User: The target is bacterial 5-hydroxyisourate hydrolase: MSAITTHVLDTSRGCPASGVLVVLEVGDDGGYREVGRGTTDGDGRQKGLLPPGERPLQGRYRLTFHTGAYYAALGCESFYPTVSILFEIRDPAQHHHVPLLLSPHGYTTYRGS

The starting antibody Fv, numbered sequentially along each chain: VH: QVQLQQSGPELVRPGVSVKISCKGSGYTFTNDALHWVKQSHAESLEWIGVILPDDGRANYNQKFKDKATMTVDISSSTAYLELARLTSEDSAIYYCARLVLAENPQDYWGQGTLVTVSS VL: DIVMTQTPKFLLVSAGDKVTITCKASQSIDYALTWYQQKPGQSPKLLIYYASTRAAGVPDRFTGSGYGTDFTFTISTVQAEDLAVYFCQQFYSPNFTFGGGTKVEIK

Predicted complex (target, then binder):
Amino acid sequence: MSAITTHVLDTSRGCPASGVLVVLEVGDDGGYREVGRGTTDGDGRQKGLLPPGERPLQGRYRLTFHTGAYYAALGCESFYPTVSILFEIRDPAQHHHVPLLLSPHGYTTYRGS
Amino acid sequence: QVQLQQSGPELVRPGVSVKISCKGSGYTFTNDALHWVKQSHAESLEWIGVILPDDGRANYNQKFKDKATMTVDISSSTAYLELARLTSEDSAIYYCARLVLAENPQDYWGQGTLVTVSS
Amino acid sequence: DIVMTQTPKFLLVSAGDKVTITCKASQSIDYALTWYQQKPGQSPKLLIYYASTRAAGVPDRFTGSGYGTDFTFTISTVQAEDLAVYFCQQFYSPNFTFGGGTKVEIK
Repeated sequence: MSAITTHVLDTSRGCPASGVLVVLEVGDDGGYREVGRGTTDGDGRQKGLLPPGERPLQGRYRLTFHTGAYYAALGCESFYPTVSILFEIRDPAQHHHVPLLLSPHGYTTYRGS
Repeated sequence: QVQLQQSGPELVRPGVSVKISCKGSGYTFTNDALHWVKQSHAESLEWIGVILPDDGRANYNQKFKDKATMTVDISSSTAYLELARLTSEDSAIYYCARLVLAENPQDYWGQGTLVTVSS
Repeated sequence: DIVMTQTPKFLLVSAGDKVTITCKASQSIDYALTWYQQKPGQSPKLLIYYASTRAAGVPDRFTGSGYGTDFTFTISTVQAEDLAVYFCQQFYSPNFTFGGGTKVEIK
């Protein structure tokens, strides 16, 4: 349904990271403008960052994960207040899945399917 | 139904310790962190700390580090808050709370445990 | 510690009025602000998470907004059952501090 999706896994706990705030922005002449947000569900997924049926334009996007607050609510110390991932949409017809493998002192992201 | 059931009121003398229990039911006890909150009066809430039941890891408000000890017993699905060397400043209602982190978050609180320190 | 300054401390309103409560953080907490309601004789109850997301089952008359240091909580059309003390709390970093509370009474 949404053209841009994510999935957050908490590798330090071996489980999905539910309740992580994720903010999507698009680049424009004045910097970055918010175009969507949501929190990850019980499976660690956010599937509705854009309104249903909305197609992204070609351009630069920034996805910000509020991982510090996630770990703080669990009583875990962590290094990153947030994790921001810049990516580019070159073909708006393609789905863009941008997952995050998360631990308190490290993360990995990649383009998924 | 998810419930957090706390132990009953405590009336104690200064200088002793008290141990409050918080029994979780209706969910998998290790799924979510448990928080402890002190309420001294209607407009005064203080965060004591949080404990993660699956490994017992805890993080404390520095103010309470020498006062409070949080533990869990997974086999009984029960969390404990021990308050040491009680003074009149410790008289308050103490809550345990569970926050379910999800797309539509939800919280569950115990009913509170009144601790009264009489001199 | 991050200091949360909550205003006003007290509101006396009529049913149907709009209620506005603010919290100011002593440093940026991004969106990591929670609003709680505590009715007389009850435990606190989560209303708003991440500054603006309503918790499960919370009526749409309760809204929140803000980012960084300045946060606003609103009851668009207050009802008799909204008599309570309202608290903000930051969960940006440990020592998760509360605001001083706002007592809302309905005349």

Advisor: All structures and binding changes here come from computer predictions, not measurements.

User: Does the variant with VH A33F, H35F and A102V plus VL F91Y retain less affinity than the starting design?

Advisor: Yes, it is predicted to retain far less. Originally VH A33, VH H35 and VL F91 meet a target helix at L74, A73 and A69, with H35 hydrogen bonding to the backbone, while VH A102 only grazes the target. The variant has no reliable pose. Phenylalanine cannot make that bond, and added bulk may crowd the helix.

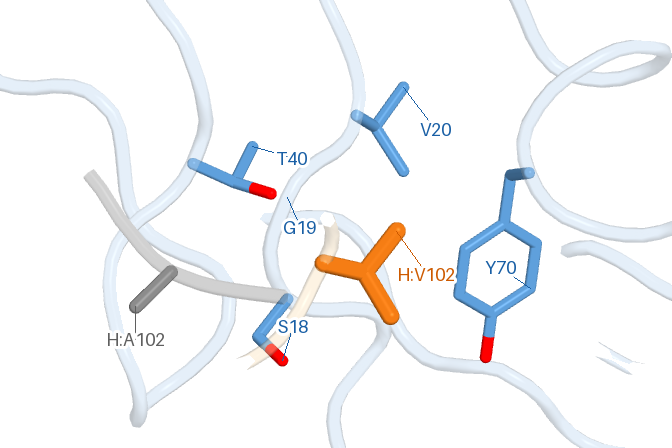
VH A102V overlaid on the earlier pose near target G19, T40 and Y70, with the old side chain gray, the new one orange and the target blue. Each close-up shows one of several predicted models, with close polar atoms joined by dashes; the discussion ignores those that don't recur across predictions.

User: Do VH N59D and E103D make this binder stickier?

Advisor: No, it is predicted to be less sticky. VH N59 rests on target G75, while VH E103 lies against D41 and bonds through its backbone to T39. Both aspartates barely reach the target. New hydrogen bonds from VH N31 to target R13 and VL Y49 to T39 apparently do not compensate.

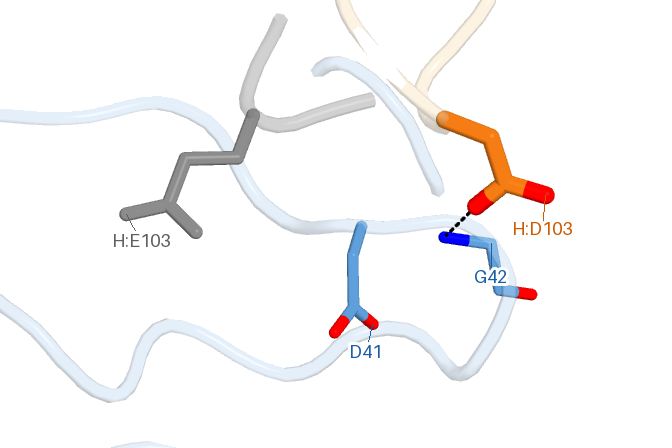
VH E103D by target D41 and G42, with the old binder overlaid on the new pose.

User: Is binding diminished with VH N59Y and VL Y31L?

Advisor: Yes, predicted binding is greatly diminished, and no dependable pose emerges. VL Y31, in CDR-L1, covers target L21, R37 and H66 and hydrogen bonds to R37. Leucine lacks both its ring and its hydroxyl, while tyrosine at VH 59 may be too large beside target G75.

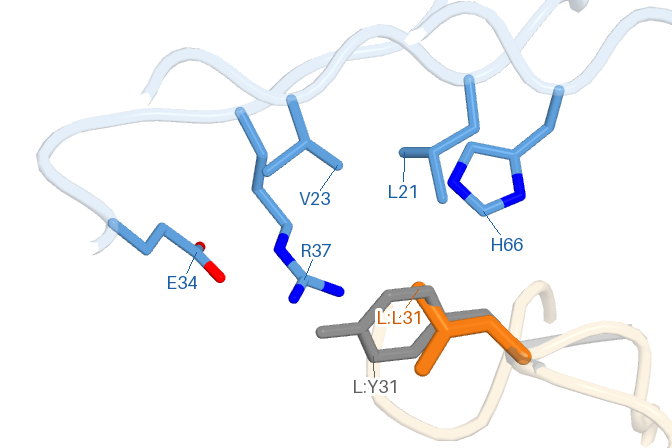
VL Y31L near target L21, R37 and H66.

User: Would VH L101A with E103G be preferred over the running best?

Advisor: No, they are predicted to bind about equally. In CDR-H3, the backbone bond to target S18 passes from L101 to G103, and E103's contacts with T39 and D41 disappear. Removing a negative charge beside D41 may offset the loss, as may new contacts from VH N31 to target R13 and VH H35 to A73.

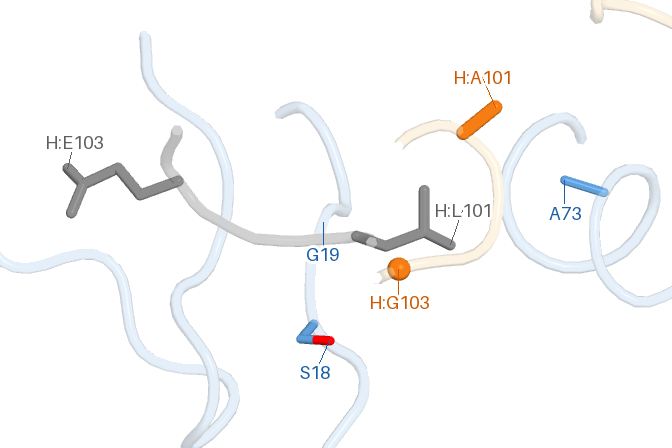
VH L101A and E103G near target S18, G19 and A73, with the old binder overlaid on the new pose.

User: Does the VL Y31F, Y50R variant retain less affinity?

Advisor: Yes, far less is predicted, with no trustworthy pose. Phenylalanine gives up the hydroxyl that bonds to target R37. VL Y50 lies on target L21, T39 and A69, a largely nonpolar patch that probably suits a ring better than a charged arginine.

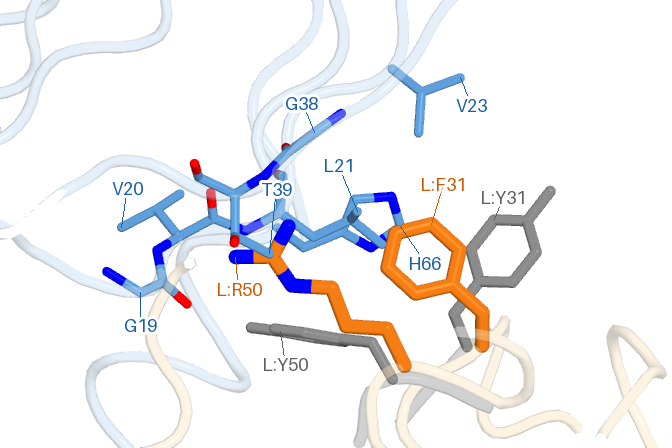
VL Y31F and Y50R overlaid on the earlier pose near target L21, T39 and H66.

User: Do VH L101Q and VL D30L make it stickier?

Advisor: Yes, much stickier in the predictions, so this becomes the running best. VH Q101 keeps the backbone bond to target S18 and adds packing against Y70. VL D30 only brushes target H66 and T82, whereas L30 settles against H66, as does VL Y50. Nonpolar cover for that histidine plausibly helps, though neither swap is tested alone.

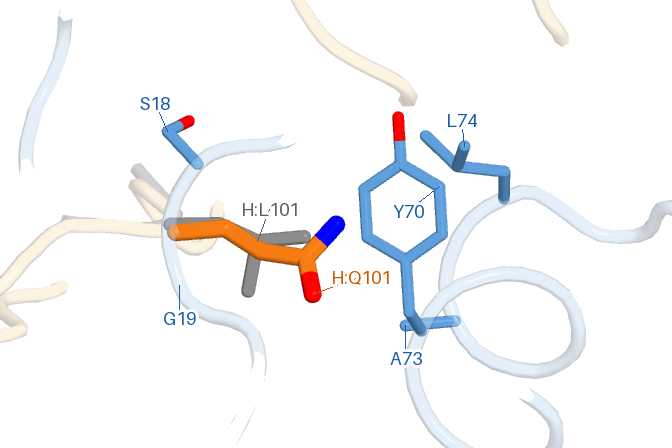
VH L101Q near target S18, Y70 and L74.

User: Is binding diminished by adding VH V50H and VL S52D?

Advisor: Yes, sharply, according to the model. VL D52 turns a faint contact with target R37 into a salt bridge, but VH H50 sits on G75 where valine sat on L74. VH A33 also leaves L74, and the bonds from VH H35 to A73 and VH Q101 to S18 vanish. The disturbed helix contacts seem to outweigh the salt bridge.

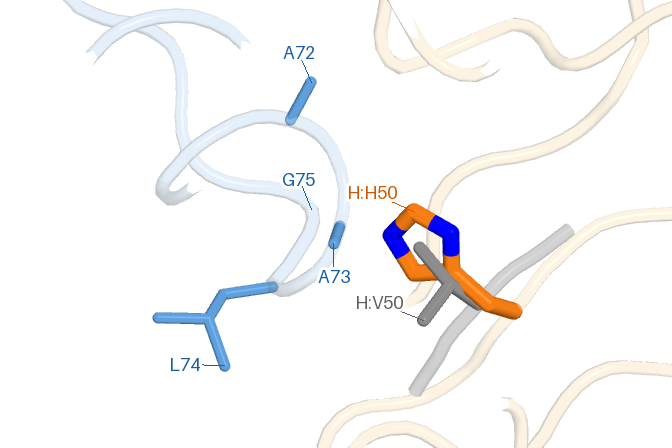
VH V50H beside target A73, L74 and G75.

User: Would VH L52I with VL Y31F, Y92I and F96Y be preferred?

Advisor: No, the running best is predicted to bind far better. VH I52 still meets target L74, and VL position 92 stays peripheral. VL F31 keeps its packing but loses the bond to R37. VL Y96 trades packing on A72 for bonds to the A72 and A73 backbone, while VH H35 loses its own, perhaps through competition. VH A33 and Q101 also lose packing.

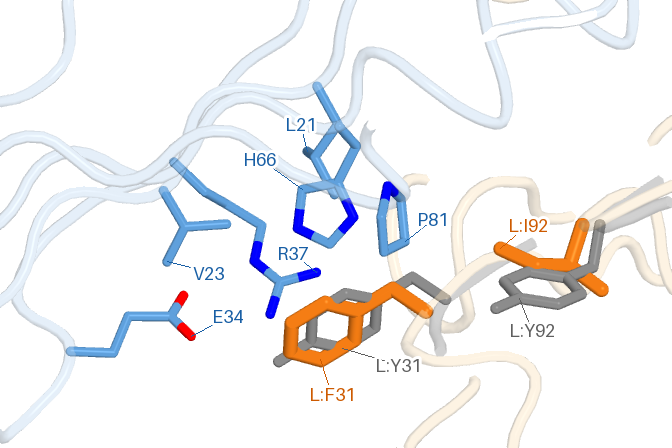
VL Y31F and Y92I near target L21, R37, H66 and P81.

User: Does the VL Y31R, S52R variant retain less affinity?

Advisor: Yes, its expected affinity is far lower, and its pose is unresolved. VL Y31 bonds to target R37 and VL S52 lies near it, so two arginines there could repel it, besides sacrificing the tyrosine's packing.

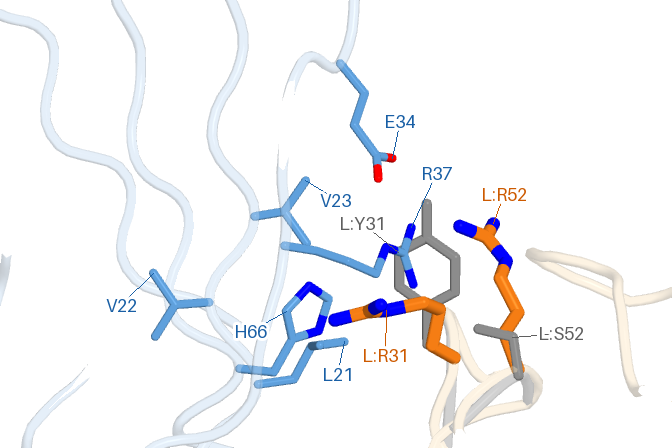
VL Y31R and S52R overlaid on the earlier pose near target L21, E34 and R37.

User: Do VL L30N and Y92I make it stickier?

Advisor: No, it is modelled as much less sticky. VL L30 rests against target H66, but asparagine only skims T82. Position 92 touches lightly either way, drifting from target P81 toward G68. This fits a benefit from leucine at 30, although Y92I appears in two poor variants and may share the blame.

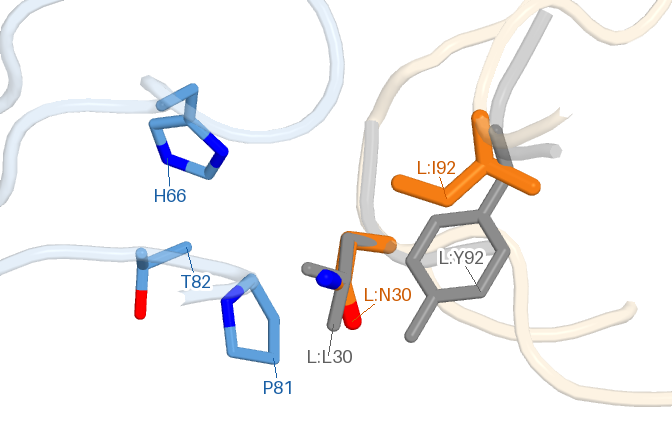
VL L30N and Y92I near target H66, P81 and T82.

User: Is binding diminished with VL Y49R and Y50E?

Advisor: Yes, it is predicted to fall steeply, leaving no credible pose. Framework residue VL Y49 hardly touches target G19, but VL Y50 spans L21, T39, H66 and A69. Burying a glutamate there would probably be costly.

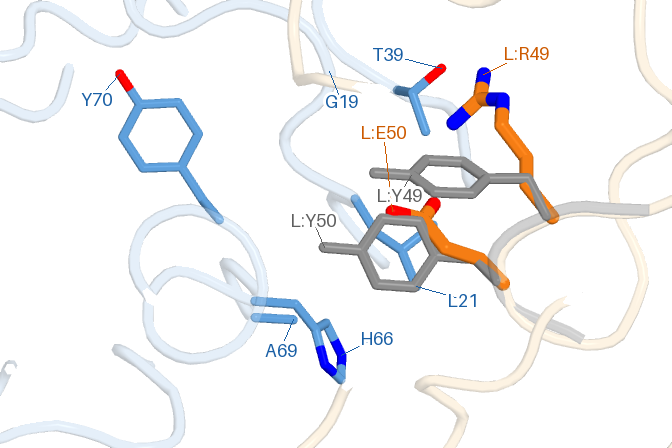
VL Y49R and Y50E overlaid on the earlier pose near target L21, T39 and A69.

User: Would VH N31Y with A33V be preferred?

Advisor: No, the predictions strongly favor the running best. VH position 31 only grazes target R13, before and after. VH V33 still meets target L74, but VH L52 and N59 come away from L74 and G75. The branched valine may hold its neighbors off the target.

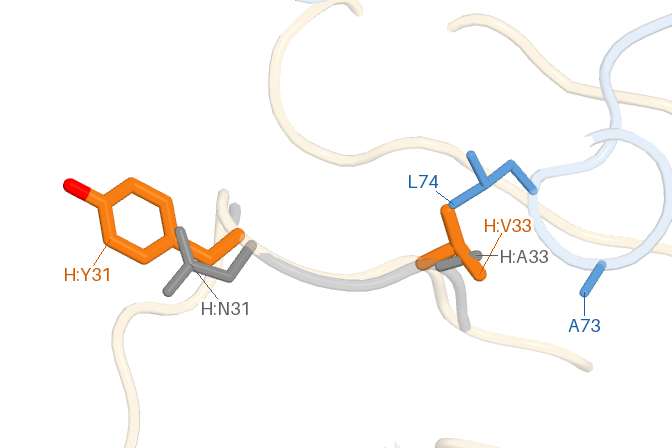
VH N31Y and A33V, with target A73 and L74.

User: Does the variant with VH A102L and VL Y92R retain less affinity?

Advisor: Yes, far less by prediction. In the running best, VH A102 and E103 make backbone bonds to target T39, and E103 another to T40. All are lost, suggesting leucine fits poorly against this strand. VL R92 stays as peripheral as the tyrosine, and VL Y50 leaves target H66. Gains at target R13 and A73 seem insufficient.

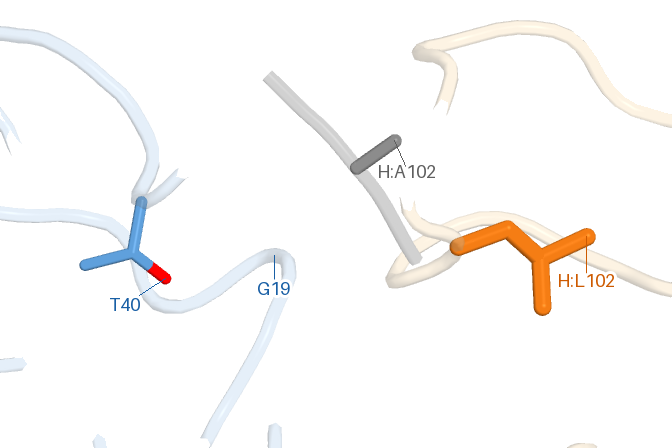
VH A102L near target G19 and T40.

User: Do VL S52L and F96L make it stickier?

Advisor: Yes, it is computed to be stickier and becomes the running best. The leucines themselves explain little: VL L52 barely reaches target R37, like the serine, and VL L96 touches A72 less than phenylalanine does. Elsewhere, VH D54 gains a salt bridge to target R13, and VL Y92 and P94 settle on P81 and A72. This shift may outweigh the contacts VH Q101 and E103 lose with S18, Y70 and T39.

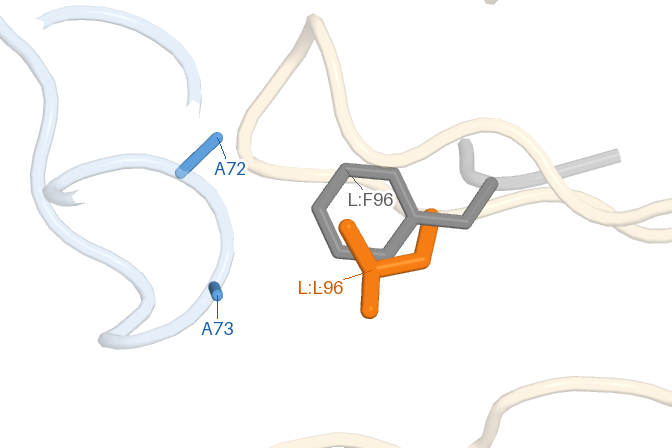
VL F96L beside target A72 and A73.

User: Is binding diminished with VH V100D, Q101F, Q106R and D107G?

Advisor: No, predicted binding is enhanced, and these swaps carry forward. Where VH Q101 only brushes target S18, F101 makes a backbone bond to T39, and VH E103 regains its own. VH D100 newly grazes S18, while positions 106 and 107 make no steady contact before or after. CDR-H3 may be better shaped for the strand, but no single swap can take credit.

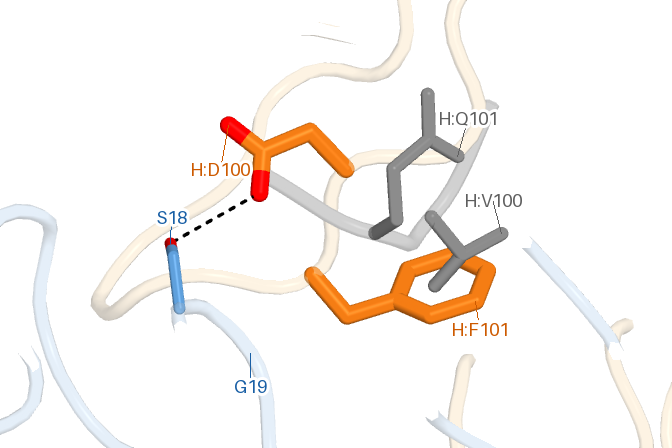
VH V100D and Q101F near target S18 and G19, with the old binder overlaid on the new pose.

User: Which design is best overall?

Advisor: The one carrying VH V100D, L101F, Q106R and D107G with VL D30L, S52L and F96L. It has a confidently modelled interface and is predicted to bind far better than the start.

Its sequence: VH: QVQLQQSGPELVRPGVSVKISCKGSGYTFTNDALHWVKQSHAESLEWIGVILPDDGRANYNQKFKDKATMTVDISSSTAYLELARLTSEDSAIYYCARLDFAENPRGYWGQGTLVTVSS VL: DIVMTQTPKFLLVSAGDKVTITCKASQSILYALTWYQQKPGQSPKLLIYYALTRAAGVPDRFTGSGYGTDFTFTISTVQAEDLAVYFCQQFYSPNLTFGGGTKVEIK

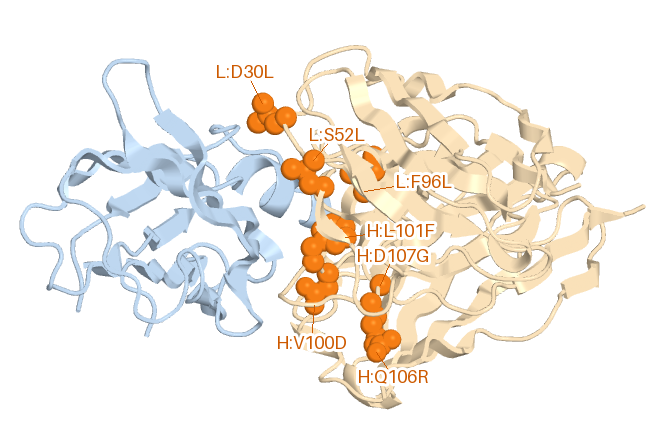
The final complex, with the target pale blue, the binder pale orange and side chains changed from the start as orange spheres.

User: What does this target want from a binder?

Advisor: The predictions favor tyrosines at VL 31 and 50 over target L21, R37, T39, H66 and A69, with leucine at VL 30 against H66. Around the target helix, they favor VH H35 bonding to A73, compact residues at VH 33 and 50, VH L52 on L74 and VH N59 on G75. They also favor CDR-H3 backbone bonds to target T39, a small VH 102, and VH D54 paired with target R13.

Since swaps always come in groups, individual preferences are inferences. The predictions argue against charges replacing the two tyrosines, extra bulk beside target A73 and L74, and new polar contacts that cost the existing fit along the helix.